Tuning an antibody against a viral endonuclease

The target is a viral endonuclease, an enzyme that cuts within nucleic acid strands, and the sequence here may be just one domain of it. The binder is an antibody Fv, made of heavy and light variable domains.

Target sequence: MRKEEQKMWDRLKPQMQALGVKYDRVESPATAPDFPDLAYTWGRRHGFIEMKATEIDDKGRLDLRHFTPGQRRWLRNRSPGGATWLLIRVYGPEEMWLVLKGTFAFSVADRPTLLDIEPFTYLTHKGGVTAEWLRQWLLQA

Starting design: VH: QVQLVQSGAEVKKPGESVKVSCKASGYNFTKYRMHWVRQAPGQGLEWMGWIIPLVGETQYNEKFKGRVTITADKSTSTAYMELSSLRSEDTAVYYCARSEFFKLYWGQGTTVTVSS VL: DIQMTQSPSSLSASVGDRVTITCKASQNIGSDLAWYQQKPGKAPKLLISSASKLQSGVPSRFSGSGSGTDFTLTISSLQPEDFATYFCQQYSSPTPTFGQGTKVEIK

Co-folded model of the target and the binder:
């Protein structure tokens, strides 16, 4: 999944730059293997994004088994103190992006259908991401 | 068959509160968000807020924040919307609507009339 | 909030006419748009989702188009049951918003 997560970042980076968001991509799992992929600052807001890329299989399920219990705990436990997010790119004929607050990190199954995950989505988007769409959720606390 | 059945019409005076119920059947109540939307006479639709019934998380339209409370009772598959400090401009039909991938499926509506 | 502006606010038309209603978003919403039909005293009914996807049971004379900021609902040949108010709704943000509505009246 790291190749597909890099493709997610390649799509996000220009949009983050257009907004003037300060960010750090955290690629090393050294002493903090559960730390989110992306830390950002925008104005007086700080946030963290765990990125997952997947596709829908022939039974209509996403594969989120790479969203580990440790990553789930990190997002949920820090959600009272600031913005923590799970961002999912569902690639396919029409790509889809799902945004979930870290408070729901354990509400997301390892292999959910879209219907299973939908009530926990803060926001969704079909198509390519835009700076306008990022503005809808990055500043939320 | 999916159904959203709302409580009956209400007549209220300014300053009072109203609590409208929305009983869901024919689907798993906890798997879908429930929205509340109102429509004043001759006017467009105005989104008030939503709830995720499984966990009780809400989001409100800023216009109503502080006056609206949305709740859900999973055991009865019923959502509630309470609007306090009523004014005459709160006279409207109030709808519950469940979402499925951002598509809204509406209840029959509850008329709330606020008059002196 | 994302503002949705419909035009016209009302129109008069005859049975058989082609009717076009537009909806403009204050920012790029991709295809995250729905169209609803509402008859007097009734709840809104979903016609189109994802800007162009016709809902099951909705007549093929209804079509939707557009992406980004500009969207159109078209009724190719207006029928008596189509006299109603039509609303667009964006779902690109966590705070859904609706257009003001377009009332389609008998000429």
């Amino acid at each position: 999944m790291r190749k597909e997560e890099q493709k997610m970042w390649d799509r996000l980076k220009p949009q983050m730059q257009a907004l003037g968001v300060k960010y750090d991509r955290v690629e090393s799992p050294a002493t903090a293997p559960d730390f989110p992929d992306l830390a950002y600052t925008w104005g007086r807001r700080h946030g963290f994004i765990e990125m997952k890329a997947t596709e829908i299989d022939d039974k209509g399920r996403l594969d989120l088994r790479h969203f580990t219990p440790g990553q789930r705990r990190w997002l949920r436990n820090r959600s009272p103190g600031g913005a923590t997010w799970l961002l999912i790119r569902v690639y396919g004929p029409e790509e889809m992006w799902l945004v979930l607050k870290g408070t729901f990190a354990f509400s997301v199954a390892d292999r959910p259908t879209l219907l299973d995950i939908e009530p926990f989505t803060y926001l969704t988007h079909k198509g390519g991401v835009t700076a306008e769409w990022l503005r809808q959720w990055l500043l939320q606390a | 068959q999916v159904q959203l059945v709302q409580s009956g019409a209400e007549v209220k005076k300014p300053g009072e509160s109203v609590k409208v119920s929305c009983k869901a059947s024919g689907y798993n109540f906890t798997k879908y968000r429930m929205h509340w939307v109102r429509q004043a006479p001759g006017q467009g639709l105005e989104w008030m807020g939503w709830i995720i019934p499984l966990v009780g998380e809400t989001q409100y339209n800023e216009k109503f924040k502080g006056r609206v409370t949305i709740t859900a009772d999973k055991s009865t598959s019923t959502a509630y919307m309470e609007l306090s400090s009523l004014r005459s401009e709160d006279t409207a039909v109030y709808y519950c609507a469940r979402s499925e991938f951002f598509k809204l499926y509406w209840g029959q509506g509850t008329t709330v009339t606020v008059s002196s | 909030d994302i503002q949705m502006t419909q035009s016209p606010s009302s129109l008069s038309a005859s049975v058989g006419d082609r009717v076009t209603i537009t909806c403009k978003a204050s920012q790029n919403i991709g295809s995250d748009l729905a169209w609803y039909q509402q008859k007097p005293g009734k709840a809104p009914k979903l016609l189109i989702s994802s800007a162009s996807k016709l809902q099951s049971g909705v007549p093929s004379r209804f079509s939707g188009s557009g992406s980004g900021t500009d969207f159109t609902l078209t009724i190719s040949s207006l029928q008596p049951e189509d006299f109603a108010t039509y609303f667009c709704q964006q779902y690109s943000s966590p705070t859904p918003t609706f257009g003001q509505g377009t009332k389609v009246e008998i000429k």

The site on the target includes helical residues between Leu114 and Phe120 and between Glu132 and Gln136, a strand from Tyr122 to Lys126, and further strand residues Met96, Leu98 and Lys101. Loops contribute Glu94, Phe104, Thr121 and Thr130.

All structures and binding effects described here are computed, not measured. Antibody residues are marked heavy or light and numbered sequentially along each chain, without an antibody numbering scheme. Each trial makes one mutation in the baseline, the best design up to that point.

What does heavy Thr30Pro do in CDR-H1? Result: predicted binding is about the same. The threonine only grazes target Pro119, and the proline makes no lasting contact, so there seems to be little at stake here. The baseline keeps threonine.

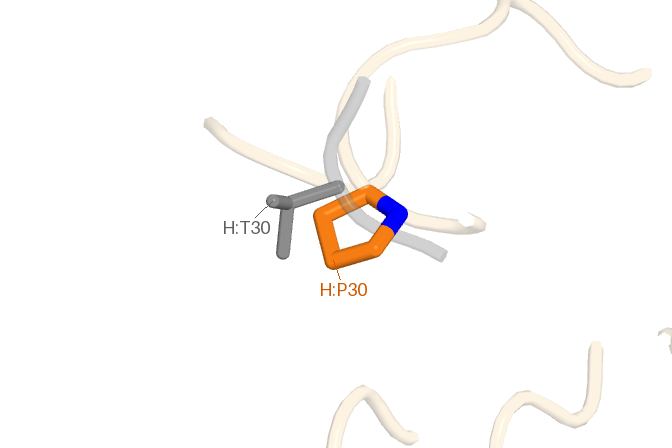
Heavy Thr30Pro, with no target residue near enough to draw, in close-up colours of gray for the old side chain, orange for the new and blue for any target residues. These views use one predicted model apiece and draw its polar contacts as dashes; the discussion ignores those that don't recur across predictions.

How does light Pro94Leu fare in CDR-L3? Result: the design is predicted to bind much worse. Proline rests against target Tyr122 and Leu123, whereas the leucine variant cannot be placed reliably on the target. Both residues are nonpolar, so proline's compact ring or its restraint on the backbone may be what counts. Proline stays.

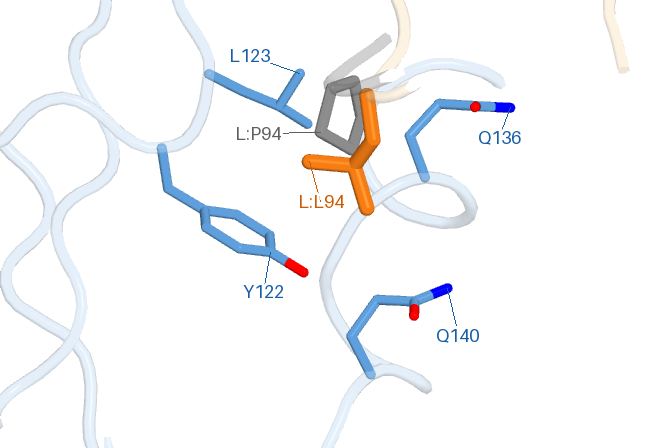
Light Pro94Leu beside target Tyr122, Leu123, Gln136 and Gln140.

What happens with light Asp32Thr in CDR-L1? Result: the modelled interface improves. Aspartate hydrogen-bonds to target His125, while threonine only brushes Thr124, His125 and Lys126. The new contacts appear elsewhere: heavy Ser99 hydrogen-bonds to target Glu118, heavy Phe101 meets target Leu98, and light Asn28 meets target Thr130. A neutral, branched side chain may let the whole antibody settle more closely. Thr32 joins the baseline.

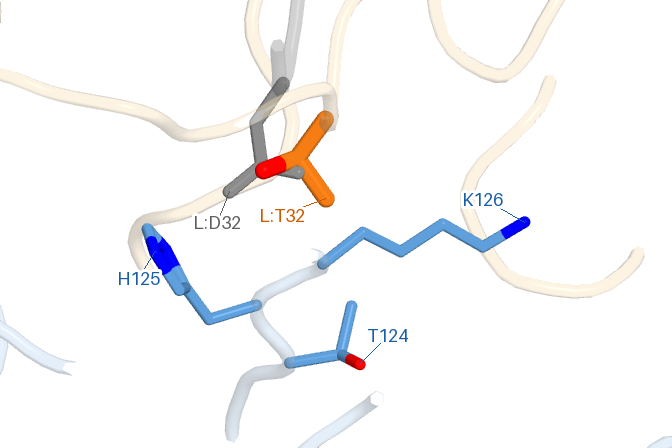
Light Asp32Thr with target Thr124, His125 and Lys126.

What about an aromatic ring in CDR-L3, with light Pro94Phe? Result: this variant is predicted to bind worse. Phenylalanine keeps the contacts with target Tyr122 and Leu123 and also reaches Gln140, but heavy Glu57 comes away from target Phe104. Extra reach apparently does not make up for losing proline's shape, and the mutation is dropped.

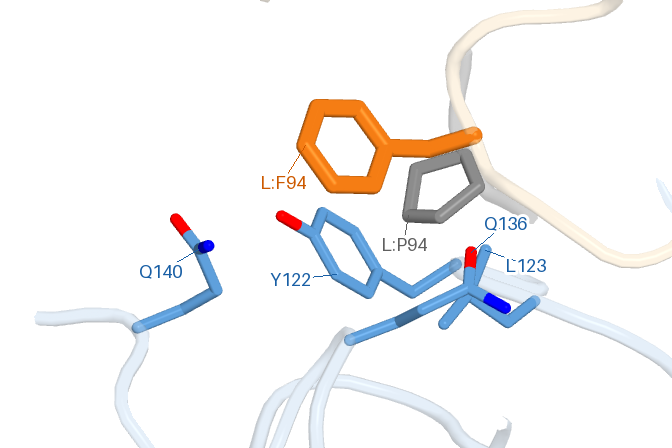
Light Pro94Phe among target Tyr122, Leu123, Gln136 and Gln140.

How does CDR-H2 respond to heavy Ile52Tyr? Result: the modelled interface deteriorates. Isoleucine lies against target Pro119, and tyrosine extends that contact to Phe104 and Phe120. Heavy Phe102 also gains target Tyr122 and Leu123. However, heavy Lys31 loses its salt bridge to target Asp116, and heavy Glu57 leaves target Phe104. The larger ring may suit its hydrophobic surroundings while displacing other parts of the interface. Isoleucine remains.

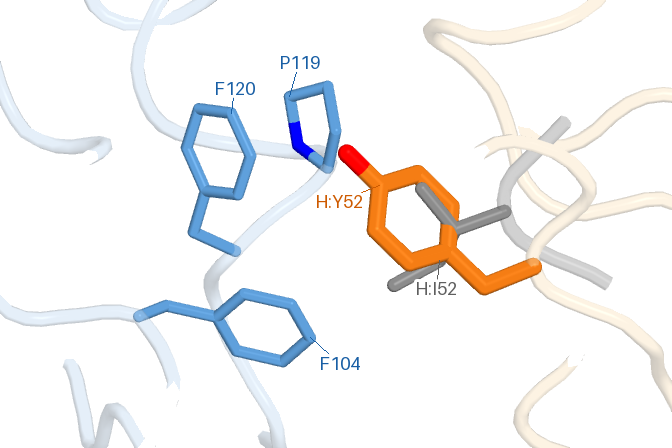
Heavy Ile52Tyr next to target Phe104, Pro119 and Phe120.

What is the effect of light Ser50His in CDR-L2? Result: predicted binding falls sharply. Serine sits against target Lys126 and hydrogen-bonds to it, but with histidine the model finds no dependable arrangement of the complex. An imidazole ring may be too bulky for a space that fits a hydroxyl. The baseline is unchanged.

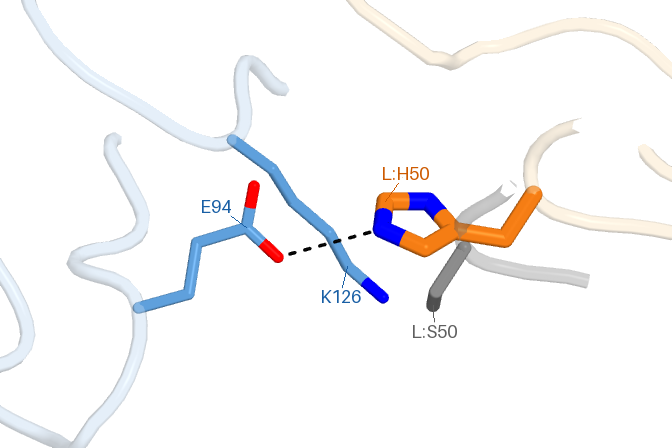
Light Ser50His near target Glu94 and Lys126.

What comes of exchanging one positive residue for another in CDR-H1, with heavy Arg33Lys? Result: the design is predicted to bind much better. Lysine preserves arginine's hydrogen bond to the backbone of target Thr121 and adds contact with Pro119. Light Tyr91 now meets target Thr124, although a hydrogen bond from the heavy Phe101 backbone to target Glu118 disappears. Lysine's slimmer tip probably fits here more easily than arginine's broad guanidinium group. Lys33 is carried forward.

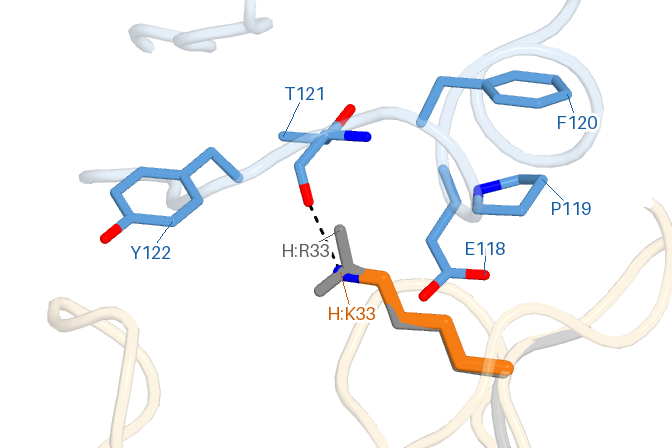
Heavy Arg33Lys along the target stretch from Glu118 to Tyr122.

How does a polar side chain do in CDR-L3, with light Pro94Gln? Result: the modelled interface deteriorates badly. Glutamine still touches target Tyr122 and Leu123 and even adds a hydrogen bond to Tyr122, so the contacts do not explain the loss. Together with leucine and phenylalanine, it suggests that proline's ring is shaping the loop. Proline is retained.

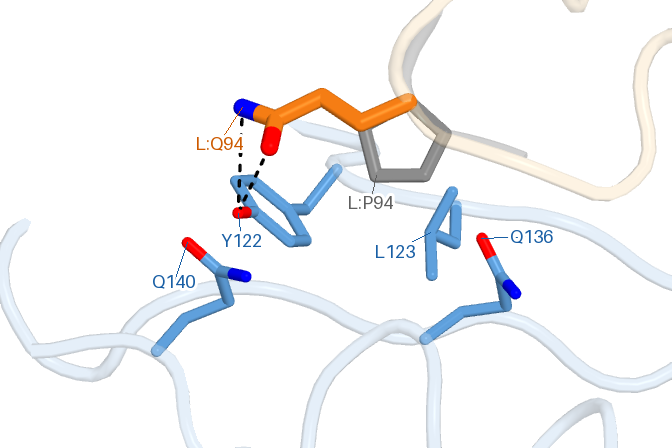
Light Pro94Gln facing target Tyr122, Leu123, Gln136 and Gln140.

What does light Ser93Leu do one position earlier? Result: much worse binding is predicted. Both side chains touch target Gln136, but other light-chain contacts vanish. Light Asn28 leaves target Thr130, light Tyr91 leaves target Thr124, and light Thr32 loses a hydrogen bond it makes in this baseline to the target Lys126 backbone. The added bulk may hold the light chain away from the surface. Serine stays.

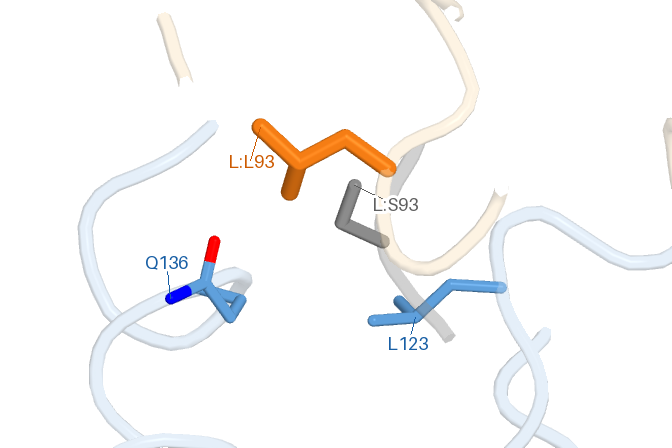
Light Ser93Leu with target Leu123 and Gln136.

What follows from a negative charge in the same loop, with light Ser92Asp? Result: this design is predicted to bind better. Aspartate keeps serine's hydrogen bond to target His125, though the backbone hydrogen bond to target Trp133 goes. Light Lys53 gains a salt bridge to target Glu94, light Thr32 settles against target Lys126, and light Pro94 reaches target Gln136.

In exchange, light Ser31 loses a hydrogen bond to target Glu94, light Ser50 loses its packing against target Lys126, and light Asn28 leaves target Thr130. A short carboxylate is plausibly a good partner for the histidine, though the surrounding shifts may contribute too. Asp92 enters the baseline.

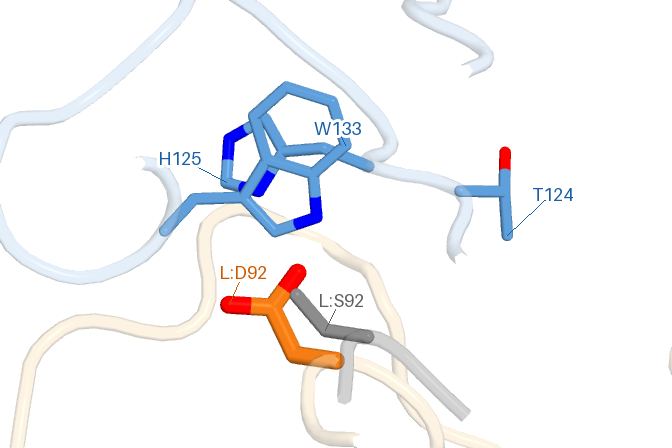
Light Ser92Asp beside target Thr124, His125 and Trp133.

How does a nonpolar residue compare there, with light Asp92Leu? Result: the modelled interface deteriorates. Leucine gives up the hydrogen bond to target His125 and lies against Glu132, Trp133 and Gln136. Some packing is gained elsewhere, but heavy Glu57 loses its salt bridge to target Lys101, heavy Ser99 its hydrogen bond to target Glu118, and heavy Phe101 its contact with target Leu98. Nonpolar contact seems a poor substitute for the histidine pairing, and aspartate is kept.

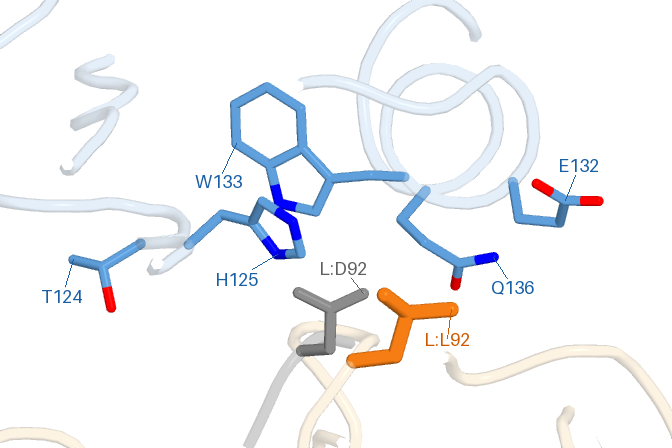
Light Asp92Leu among target His125, Glu132, Trp133 and Gln136.

What happens in CDR-H3 with heavy Phe101Leu? Result: the modelled interface holds roughly steady. Phenylalanine covers target Met96, Leu98, Leu114 and Glu118. Leucine lies against Leu114 and Leu115 instead, while the backbones of heavy residues 101 and 102 gain hydrogen bonds to target Glu118. This largely hydrophobic patch appears to accept either side chain. With no clear gain, the baseline keeps phenylalanine.

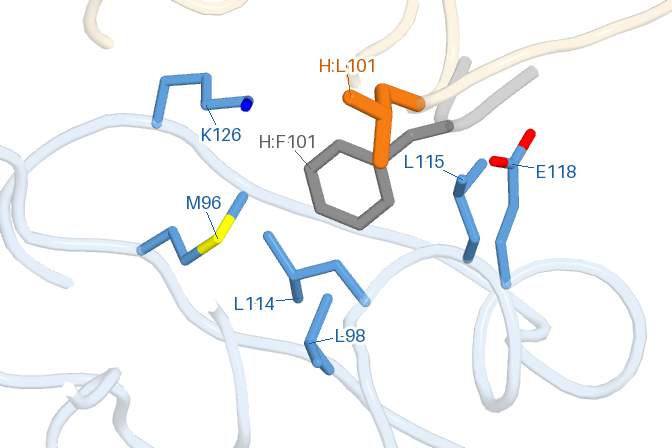
Heavy Phe101Leu with target Met96, Leu98, Leu114, Leu115 and Glu118.

What about removing the neighbouring side chain, with heavy Phe102Gly? Result: the variant is predicted to bind worse. The ring rests on target Thr121 and Thr124, and glycine makes no stable contact. Heavy Phe101 picks up target Thr124, but light Tyr91 loses it, heavy Lys33 leaves target Pro119, and heavy Ser99 no longer bonds to target Glu118. Glycine probably leaves a gap and loosens the loop. Phenylalanine remains.

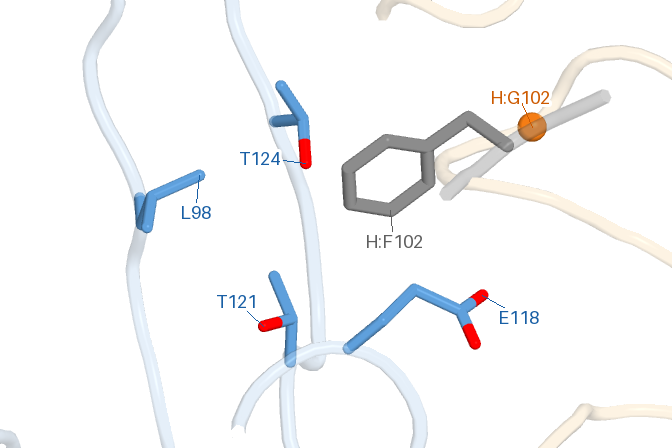
Heavy Phe102Gly near target Leu98, Glu118, Thr121 and Thr124.

How does light Ser31Lys play out in CDR-L1? Result: predicted binding barely changes. Either residue touches target Lys126 and forms a backbone-to-backbone hydrogen bond with it, which may explain why the side chain matters little. Nearby, light Ser50 trades its hydrogen bond to that target lysine for simple packing. The mutation is not adopted.

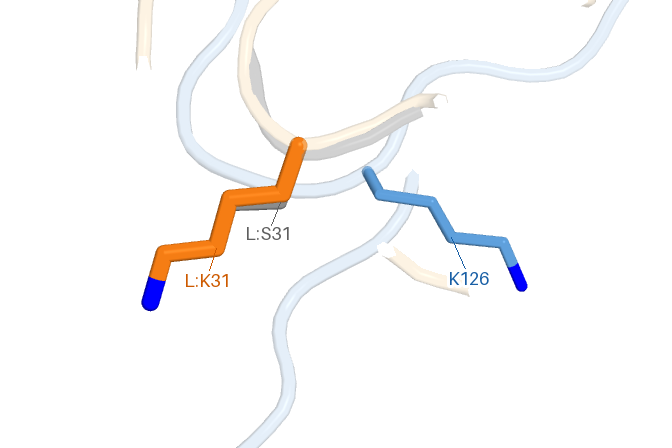
Light Ser31Lys alongside target Lys126.

What does light Ser93Tyr do to CDR-L3? Result: the design is predicted to bind far worse. Serine fits against target Gln136, whereas tyrosine leaves the antibody's position on the target uncertain. As with leucine, the likely problem is too much bulk. The baseline keeps serine.

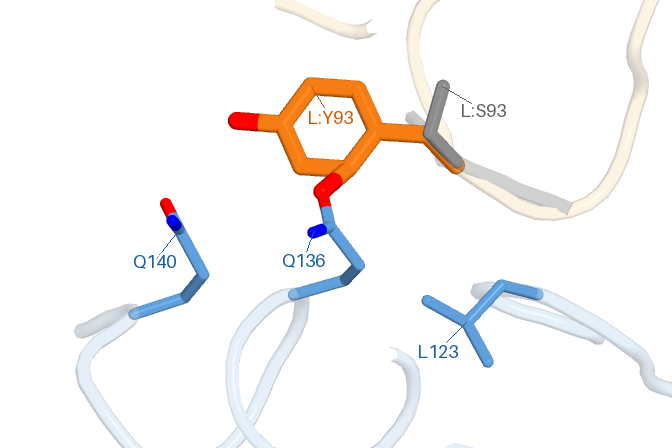
Light Ser93Tyr near target Leu123, Gln136 and Gln140.

What difference does one more methylene group make, with light Asp92Glu? Result: the modelled interface deteriorates severely. Glutamate still hydrogen-bonds to target His125 and also touches Trp133. Heavy Phe101 gains target Thr124, while light Thr32 loses its packing against target Lys126. These modest shifts hardly account for so large a drop, but the unchanged charge suggests that length matters. Aspartate stays.

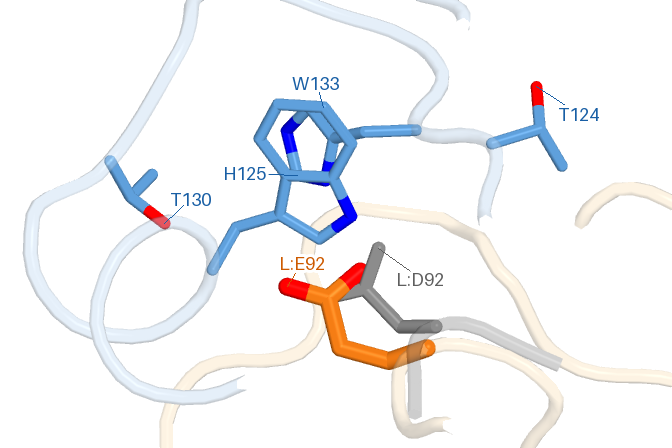
Light Asp92Glu with target Thr124, His125, Thr130 and Trp133.

And what difference does one fewer methyl group make, with light Thr32Ser? Result: predicted binding is much worse. Threonine lies against target Lys126 and hydrogen-bonds to its backbone, while serine only skims His125 and Lys126. Heavy Ile52 gains target Phe120, but light Ser31 loses its backbone bond to target Lys126, heavy Ser99 its bond to target Glu118, and heavy Phe101 its contact with target Leu98. Since threonine outperforms both aspartate and serine, its methyl branch may fill space and help orient the hydroxyl. Threonine is retained.

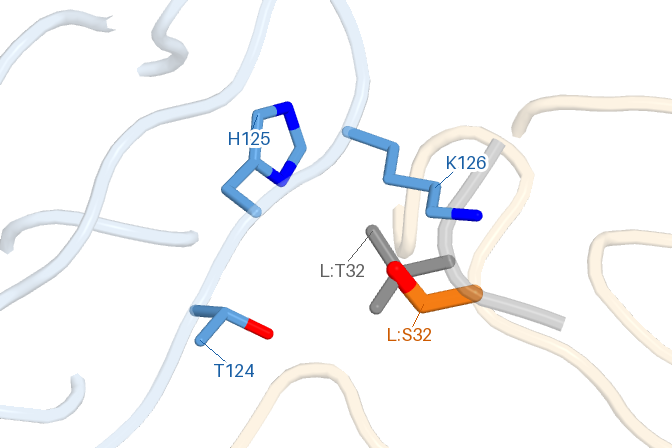
Light Thr32Ser beside target Thr124, His125 and Lys126.

The best design overall carries light Asp32Thr, heavy Arg33Lys and light Ser92Asp. It is predicted to bind much better than the starting antibody, and its interface is modelled with confidence.

Final design: VH: QVQLVQSGAEVKKPGESVKVSCKASGYNFTKYKMHWVRQAPGQGLEWMGWIIPLVGETQYNEKFKGRVTITADKSTSTAYMELSSLRSEDTAVYYCARSEFFKLYWGQGTTVTVSS VL: DIQMTQSPSSLSASVGDRVTITCKASQNIGSTLAWYQQKPGKAPKLLISSASKLQSGVPSRFSGSGSGTDFTLTISSLQPEDFATYFCQQYDSPTPTFGQGTKVEIK

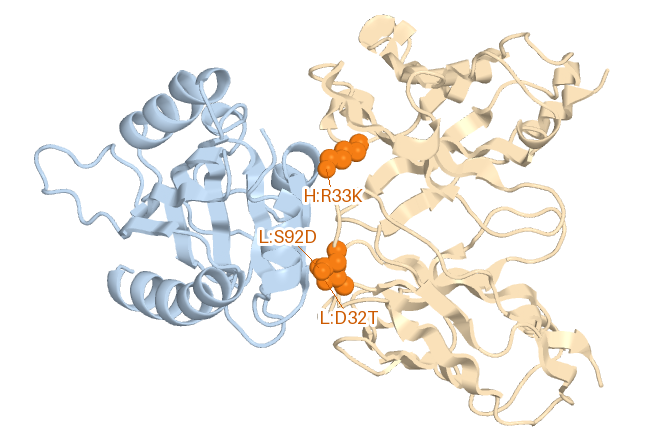
The whole final complex, with the target pale blue, the binder pale orange and the side chains that differ from the start as orange spheres.

So what does this target want from a binder? On the heavy chain, the predictions favor lysine at 33, reaching the target Thr121 backbone, and isoleucine over tyrosine at 52, beside target Phe104 and Pro119. They favor a hydrophobic residue at heavy 101, where phenylalanine and leucine do about equally well, and keeping the heavy Phe102 ring against target Thr121 and Thr124. Salt bridges from heavy Lys31 to target Asp116, heavy Glu57 to target Lys101 and light Lys53 to target Glu94 complete the modelled interface, though none of these positions is mutated directly.

On the light chain, the predictions favor short side chains of just the right shape: threonine at 32 and serine at 50 for target Lys126, aspartate at 92 for target His125, serine at 93 beside target Gln136, and proline at 94 against target Tyr122 and Leu123. Heavy 30 and light 31 tolerate the substitutions tried. The predictions argue against adding bulk at light 50 or 93, replacing light Pro94, lengthening light Asp92 or making it nonpolar, and trimming light Thr32 or heavy Phe102. Throughout, they favor side chains that let the surrounding loops stay seated over those that merely touch more of the target.